# Designing a minibinder against a bacterial cupin

The target is a bacterial cupin, or possibly one domain of it. Its binding site spans several strands and the neighboring loops, mixing aromatic side chains with acidic and basic ones.

Target sequence: MIEKYNIFDEIPIDKNQEIFFEIFKNEKIKIEKIVSNGQKSPENFWYEQEKSEYILLLEGFAILQFEDFEVELKKGDCLNIKAFQKHRVKFTSLDEPTIWFAVFY

The binder has 89 residues and meets the site mainly through two helices.

Starting design: GGIVEWEVRVRLSESEAALLLRKAEELRDASEAAKPLEFSAERFEDEEGRPIVVITVRGRKEYEDKFLIFKNWLKRLLSRSDMTVLSEQ

The predicted pose of the binder on its target:
Amino acid sequence: MIEKYNIFDEIPIDKNQEIFFEIFKNEKIKIEKIVSNGQKSPENFWYEQEKSEYILLLEGFAILQFEDFEVELKKGDCLNIKAFQKHRVKFTSLDEPTIWFAVFY
Amino acid sequence: GGIVEWEVRVRLSESEAALLLRKAEELRDASEAAKPLEFSAERFEDEEGRPIVVITVRGRKEYEDKFLIFKNWLKRLLSRSDMTVLSEQ
Repeated sequence: MIEKYNIFDEIPIDKNQEIFFEIFKNEKIKIEKIVSNGQKSPENFWYEQEKSEYILLLEGFAILQFEDFEVELKKGDCLNIKAFQKHRVKFTSLDEPTIWFAVFY
Repeated sequence: GGIVEWEVRVRLSESEAALLLRKAEELRDASEAAKPLEFSAERFEDEEGRPIVVITVRGRKEYEDKFLIFKNWLKRLLSRSDMTVLSEQ
């Protein structure tokens, strides 16, 4: 059976939390949609993760902070976060939803 | 007032479990939102010896905003892990 899903279906607005949608998962990869509405990582906290993560920003605006630099992401921007590479979400837009498409590999 | 509470149980590999436990404690320590809340992250095993991590957050209803903030950061941490959700509140 072929399952079709439109990423822009289900864009909830919640000022207190991000919403995480598991789009696809098998033994090799996980694909996730994240909807942010102004959430950002705590000060002095860094994510580290065993899986590499490839990110596409589909809508909105975000700033990712790495140990030595920051990256601004707008619609259409892509980047790869390598396994164990420290990062945090410094900012997500307060005026519109930010939609992340992430592949963990 | 009332109580707000969230519990999630996840199964994951040994390495992912160790990482999750460490990062969850670091997140709690870094988060001002967590200060008025009760938090635990503990390792158990299923009947086959596979790691299970149980995370709980509990607080008084008057701290619901802080509860939701801290819960969000924990959920983002969990989403970065290769794990299976066994149960959630």

Helix 1 lies along the target loop carrying F45, E48 and E50. Helix 2 reaches target E18, F20 and Y47, and the binder loop after it meets target K25, K30 and K51.

All structures here come from modelling, and all effects on binding are predicted from them rather than measured. Each mutant is built on and compared with the baseline, the best design so far, which at first is the starting design.

## 1. L27Y and I69V

What happens when binder L27 in helix 1 becomes tyrosine and I69 in helix 2 becomes valine?

Result: Predicted binding is about the same, so the baseline stays. L27 rests against target P42 and F45, whereas tyrosine keeps only F45. Binder position 69, which previously just grazes target N16, now meets P42, so the contacts may simply be redistributed.

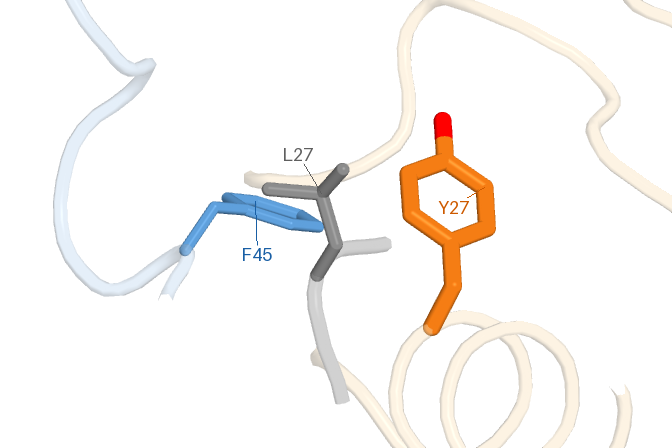
L27Y beside target F45, with the old binder laid onto the new pose, the old side chain gray, the new one orange and the target blue. Throughout, dashed lines are the polar contacts of just the one model drawn; the text counts only contacts that most of the models share.

## 2. S79G

Does it matter if binder S79, in helix 2, gives up its side chain?

Result: The predicted loss is large, and the mutant is dropped. Glycine keeps the backbone hydrogen bond to target K30 but loses serine's packing against target F20. Glycine also tends to destabilize helices, so both lost packing and added flexibility could contribute.

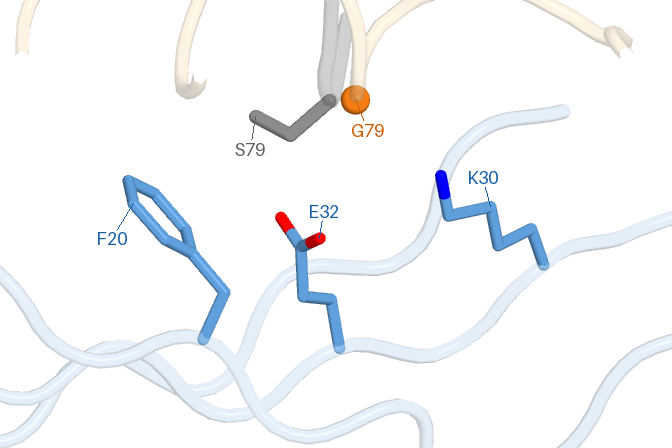
S79G with target F20, K30 and E32.

## 3. L19F

How does a phenylalanine ring fare in place of binder L19 in helix 1?

Result: The prediction hardly moves, and the baseline keeps leucine. Leucine touches target E48 and Q49, while the ring touches only E48. Other helix 1 packing disappears, but binder I69 and F70 settle against target P42, perhaps compensating.

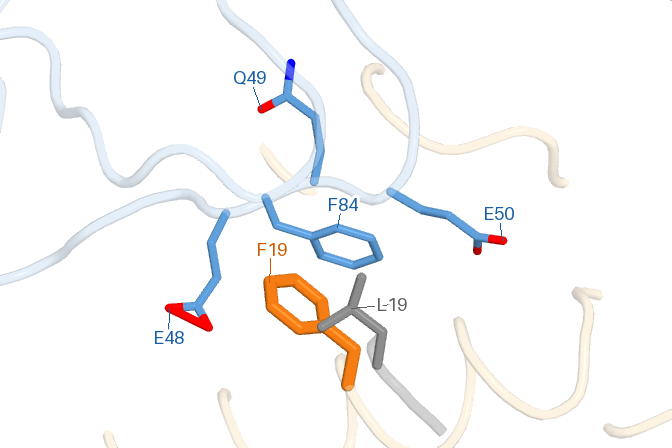
L19F with target E48, Q49, E50 and F84.

## 4. S79Q

What if binder S79 grows into a glutamine?

Result: This is a predicted tie, so serine stays. Glutamine preserves the contacts with target F20 and K30 and adds a hydrogen bond to target E32, while binder S81 loses its backbone bond to K30. The contrast with glycine suggests that having a side chain here matters more than extending it.

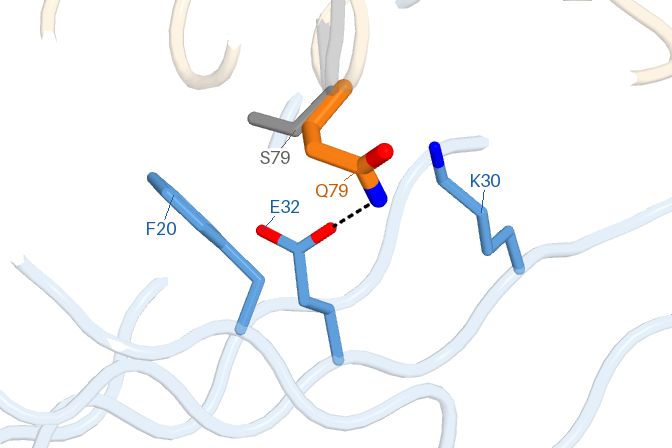
S79Q with target F20, K30 and E32.

## 5. L27I

Does the interface distinguish leucine from its isomer isoleucine at binder position 27?

Result: No real change is predicted, and the baseline holds. Isoleucine, branched nearer the backbone, keeps target F45 but lets go of P42. Binder I69 and F70 pick up that proline, which may explain the tolerance.

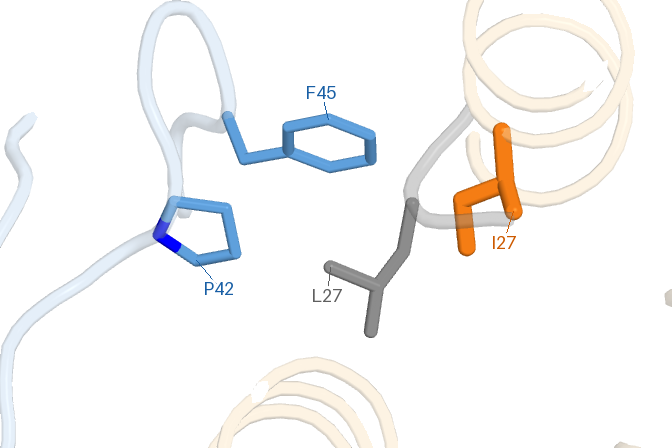
L27I with target P42 and F45.

## 6. S13T

What does an extra methyl group do at binder S13, in the loop before helix 1?

Result: The mutation is neutral in the prediction and is not kept. Serine and threonine both only brush target E50, and no other contact shifts, as suits a position on the rim of the interface.

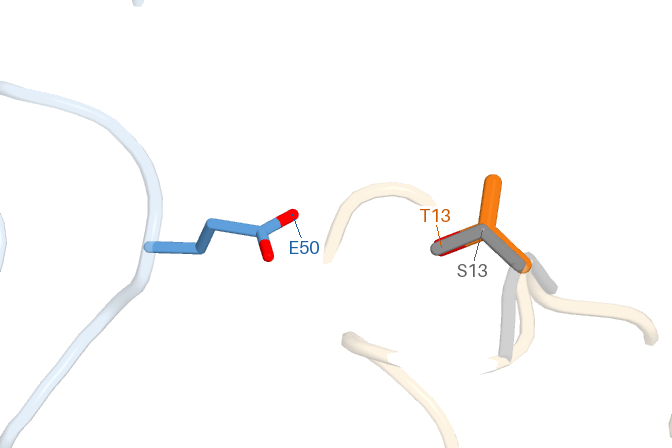
S13T near target E50.

## 7. E16I and L77V

Suppose binder E16 in helix 1 becomes isoleucine and L77 in helix 2 becomes valine. What follows?

Result: A large predicted loss rules out the pair. E16 packs against target E50 despite their like charges, whereas isoleucine scarcely reaches it. Valine retains leucine's contact with target Y47. Elsewhere, binder R22 loses its salt bridge to target E48, and binder K23 its hydrogen bond to the backbone of target W46. Helix 1 may be seated less well, though neither mutation can be blamed alone.

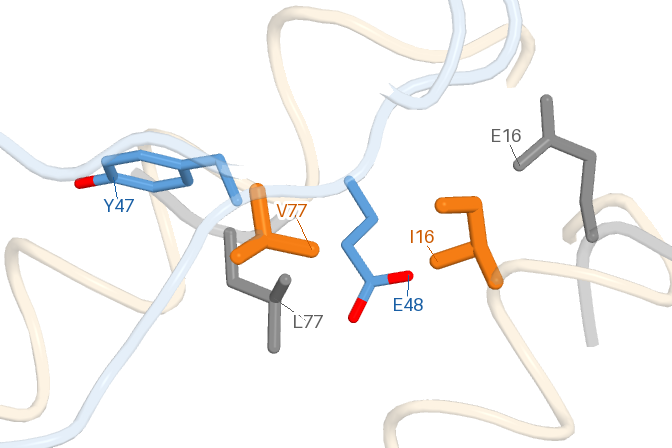
E16I and L77V with target Y47 and E48, the old binder laid onto the new pose.

## 8. E16D and L27I

What about a shorter acid at binder position 16, together with isoleucine at 27?

Result: Predicted binding stays level, and neither mutation is adopted. Aspartate remains near target E50 without glutamate's packing, and isoleucine again keeps target F45 but not P42. The packing between position 16 and E50 therefore seems dispensable, at least while an acid is present.

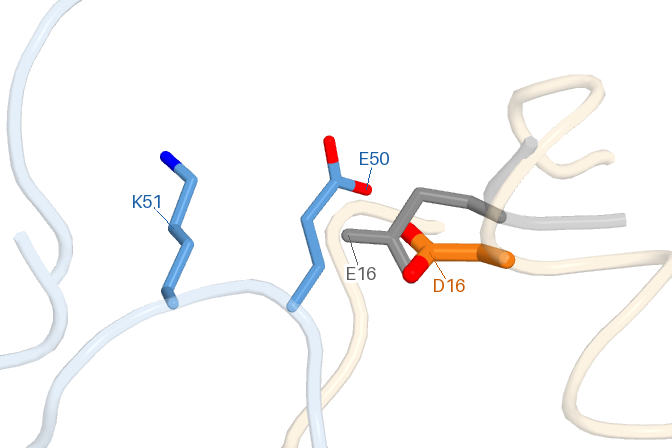
E16D with target E50 and K51.

## 9. E16R and D82A

What happens when binder E16 becomes a positive arginine and D82, in the loop after helix 2, becomes alanine?

Result: The mutant suffers a large predicted loss and is set aside. Arginine forms a salt bridge with target E50, while alanine still touches target K51 but cannot keep aspartate's salt bridge to it. Hydrogen bonds from binder S15 to target E50 and from binder W73 to the backbone of target K40 also vanish. These losses may outweigh the new charge pair, but the two mutations are not separated here.

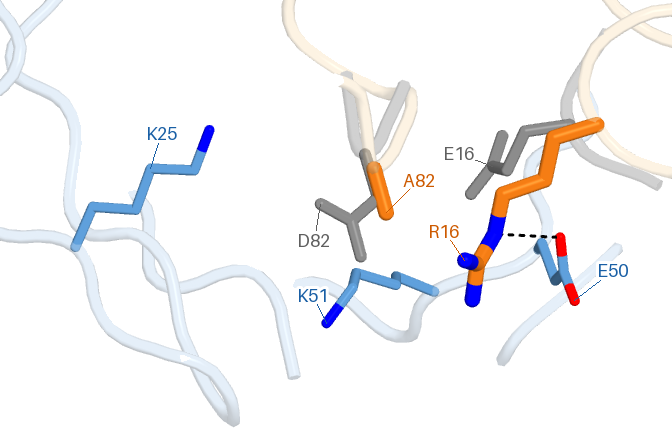
E16R and D82A with target K25, E50 and K51.

## 10. K23G and L27R

How does binder helix 1 respond to glycine at 23 and arginine at 27?

Result: The prediction is essentially unchanged, as is the baseline. Glycine gives up lysine's packing, its hydrogen bond to the target W46 backbone and its salt bridge to target E48. Arginine keeps target F45 but loses P42. New packing of binder S31 and F70 on F45, and binder I69 on P42, may make up the difference.

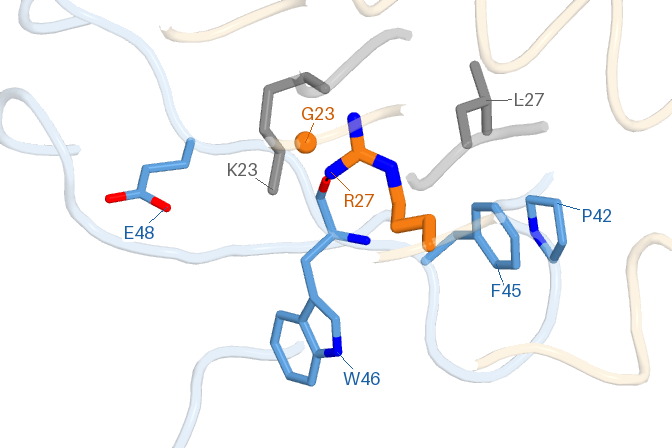
K23G and L27R with target P42, F45, W46 and E48.

## 11. E16K

What does reversing the charge of binder E16 do on its own?

Result: It brings a large predicted loss, so glutamate stays. Lysine still packs against target E50 but forms no salt bridge. Binder S15 loses its hydrogen bond to E50, and binder L19 and K75 lose contact with target Q49 and F20, respectively.

Every mutant lacking an acid at 16 fares badly, although only this one isolates the position. The acid may help position helix 1, but its direct contacts do not explain the preference.

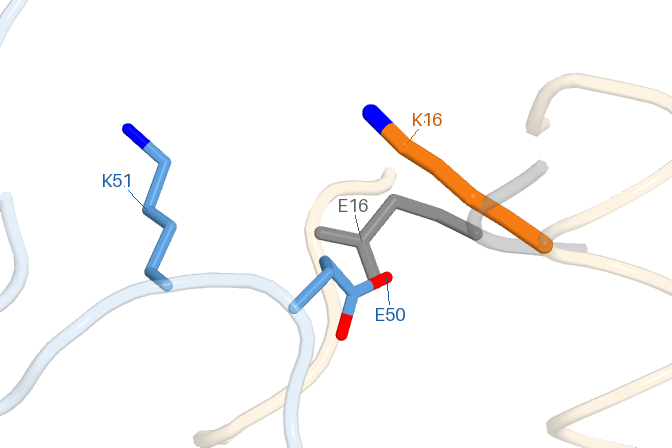
E16K with target E50 and K51.

## 12. N72S

What comes of shortening binder N72, in helix 2, to serine?

Result: There is a predicted gain, and N72S enters the baseline. Serine keeps the packing on target Q17 and the hydrogen bond to the backbone of target E18, while shedding asparagine's packing and side-chain hydrogen bond with E18. A smaller polar group may fit this loop more comfortably, though the contacts alone do not account for the gain.

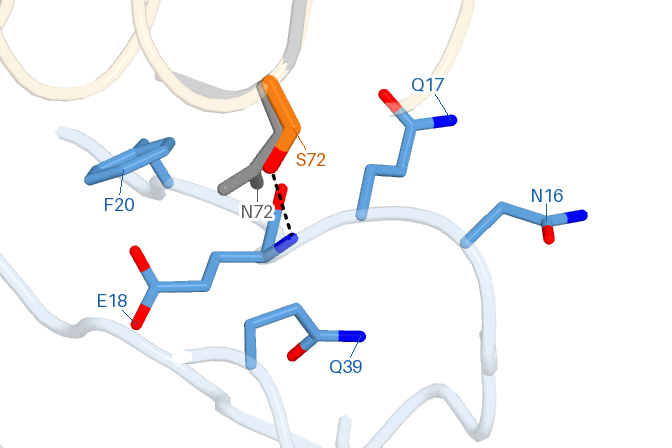
N72S with target N16, Q17, E18, F20 and Q39.

## 13. W73Q and R80K

With S72 in place, what if binder W73 becomes glutamine and R80 becomes lysine, both in helix 2?

Result: The pair yields a predicted gain and joins N72S in the baseline. Glutamine keeps target P42 but gives up tryptophan's contact with target S41 and the hydrogen bonds to target K40 and Y47.

Binder R80 forms salt bridges with target E32 and E53. Lysine keeps the E53 bridge and the packing on target Q49 and F104, and adds packing on target Y47 and hydrogen bonds to target Q49 and H87. Its compact charged tip may suit this polar pocket, but the credit belongs to the pair, since neither mutation is tested alone.

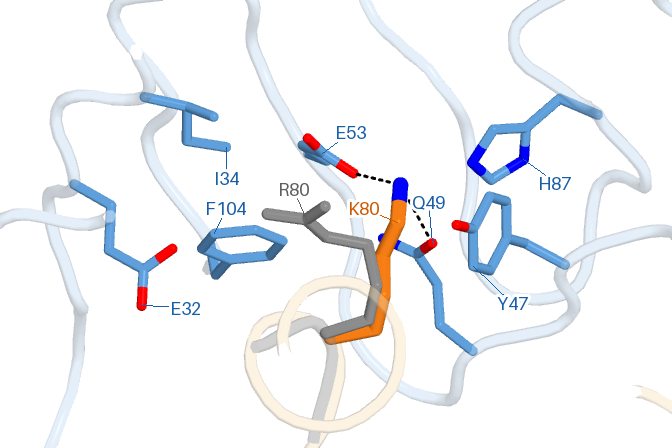
R80K with target E32, I34, Y47, Q49, E53, H87 and F104.

## 14. L19K and S79K

Binder positions 19 and 79 both lie near target acids. How do lysines fare there?

Result: A loss is predicted, and the baseline stands. K79 keeps serine's contacts and adds a salt bridge to target E32. K19, however, loses leucine's packing on target E48 and Q49, and binder R22 and K23 both lose their bridges to E48. Crowded positive charges may disturb helix 1, although a cost from K79 cannot be excluded.

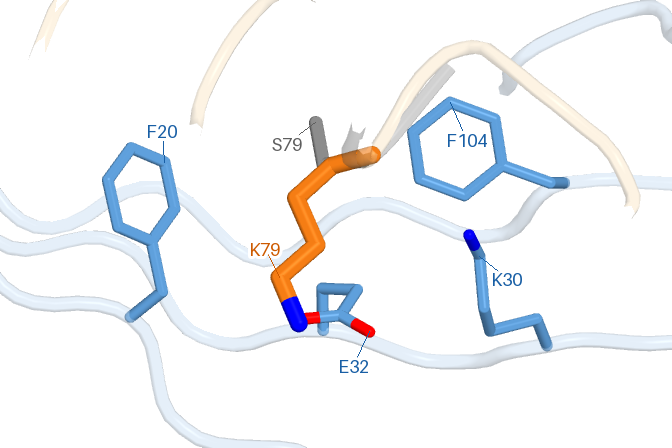
S79K with target F20, K30, E32 and F104.

## 15. R76Y

Binder R76 in helix 2 lies among aromatic target residues. What happens with tyrosine there?

Result: The swap gives a predicted loss, so arginine remains. Tyrosine preserves the packing on target F20, I34 and Y47 and also reaches target V89, but the salt bridge to target E18 is gone. Arginine probably suits this spot because it supplies both packing and a complementary charge.

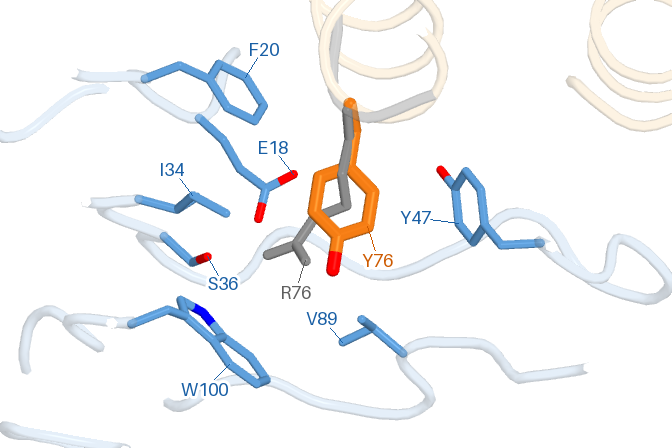
R76Y with target E18, F20, I34, S36, Y47, V89 and W100.

## 16. R22Q and K23F

What if binder R22 and K23 in helix 1 become uncharged glutamine and phenylalanine?

Result: The outcome is a large predicted loss, and neither mutation is kept. Glutamine hardly reaches target E48. Phenylalanine lies against target F45 and W46 but lacks lysine's hydrogen bond to the W46 backbone, and both salt bridges to E48 disappear. Since the earlier K23G mutant is tolerated with R22 intact, E48 may need at least one positive partner, though the bulky ring could carry its own cost.

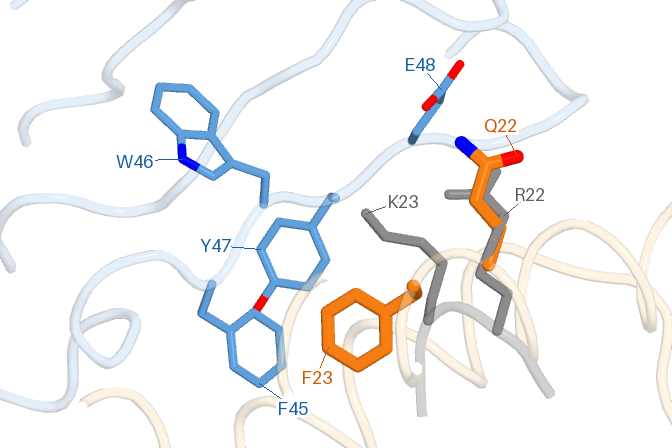
K23F and R22Q with target F45, W46, Y47 and E48.

## The final design and what the target favors

The best design is mutant 13, which carries N72S, W73Q and R80K. It shows a large predicted gain over the start, and its interface is modelled with confidence.

Final sequence: GGIVEWEVRVRLSESEAALLLRKAEELRDASEAAKPLEFSAERFEDEEGRPIVVITVRGRKEYEDKFLIFKSQLKRLLSKSDMTVLSEQ

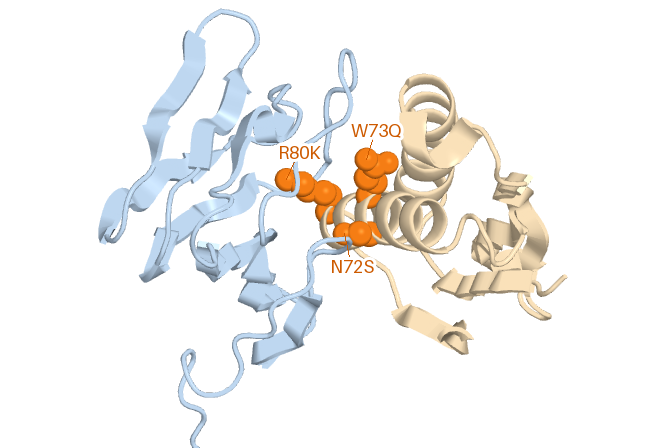
The whole final complex, with the target pale blue, the binder pale orange and the side chains changed by N72S, W73Q and R80K as orange spheres.

On binder helix 2, the predictions favor a small polar serine at 72 against the target E18 backbone, and arginine at 76 to pair with E18 while lying on target F20, I34 and Y47. They favor lysine at 80, reaching target Q49, E53 and H87, in combination with glutamine at 73. Binder position 79 accepts serine or glutamine against target F20, while glycine is disfavored. Keeping binder D82 opposite target K51 looks prudent, though its removal is never tested alone.

On helix 1, they favor an acid at 16 and appear to prefer a hydrophobic residue at 19 and positive charge at 22 or 23 facing target E48. Binder position 27 tolerates varied side chains that still reach target F45.

The predictions argue against judging a mutation by one attractive contact. Reversing the charge beside target E50, trading the E18 salt bridge for aromatic packing, and leaving target E48 without a positive partner all accompany predicted losses.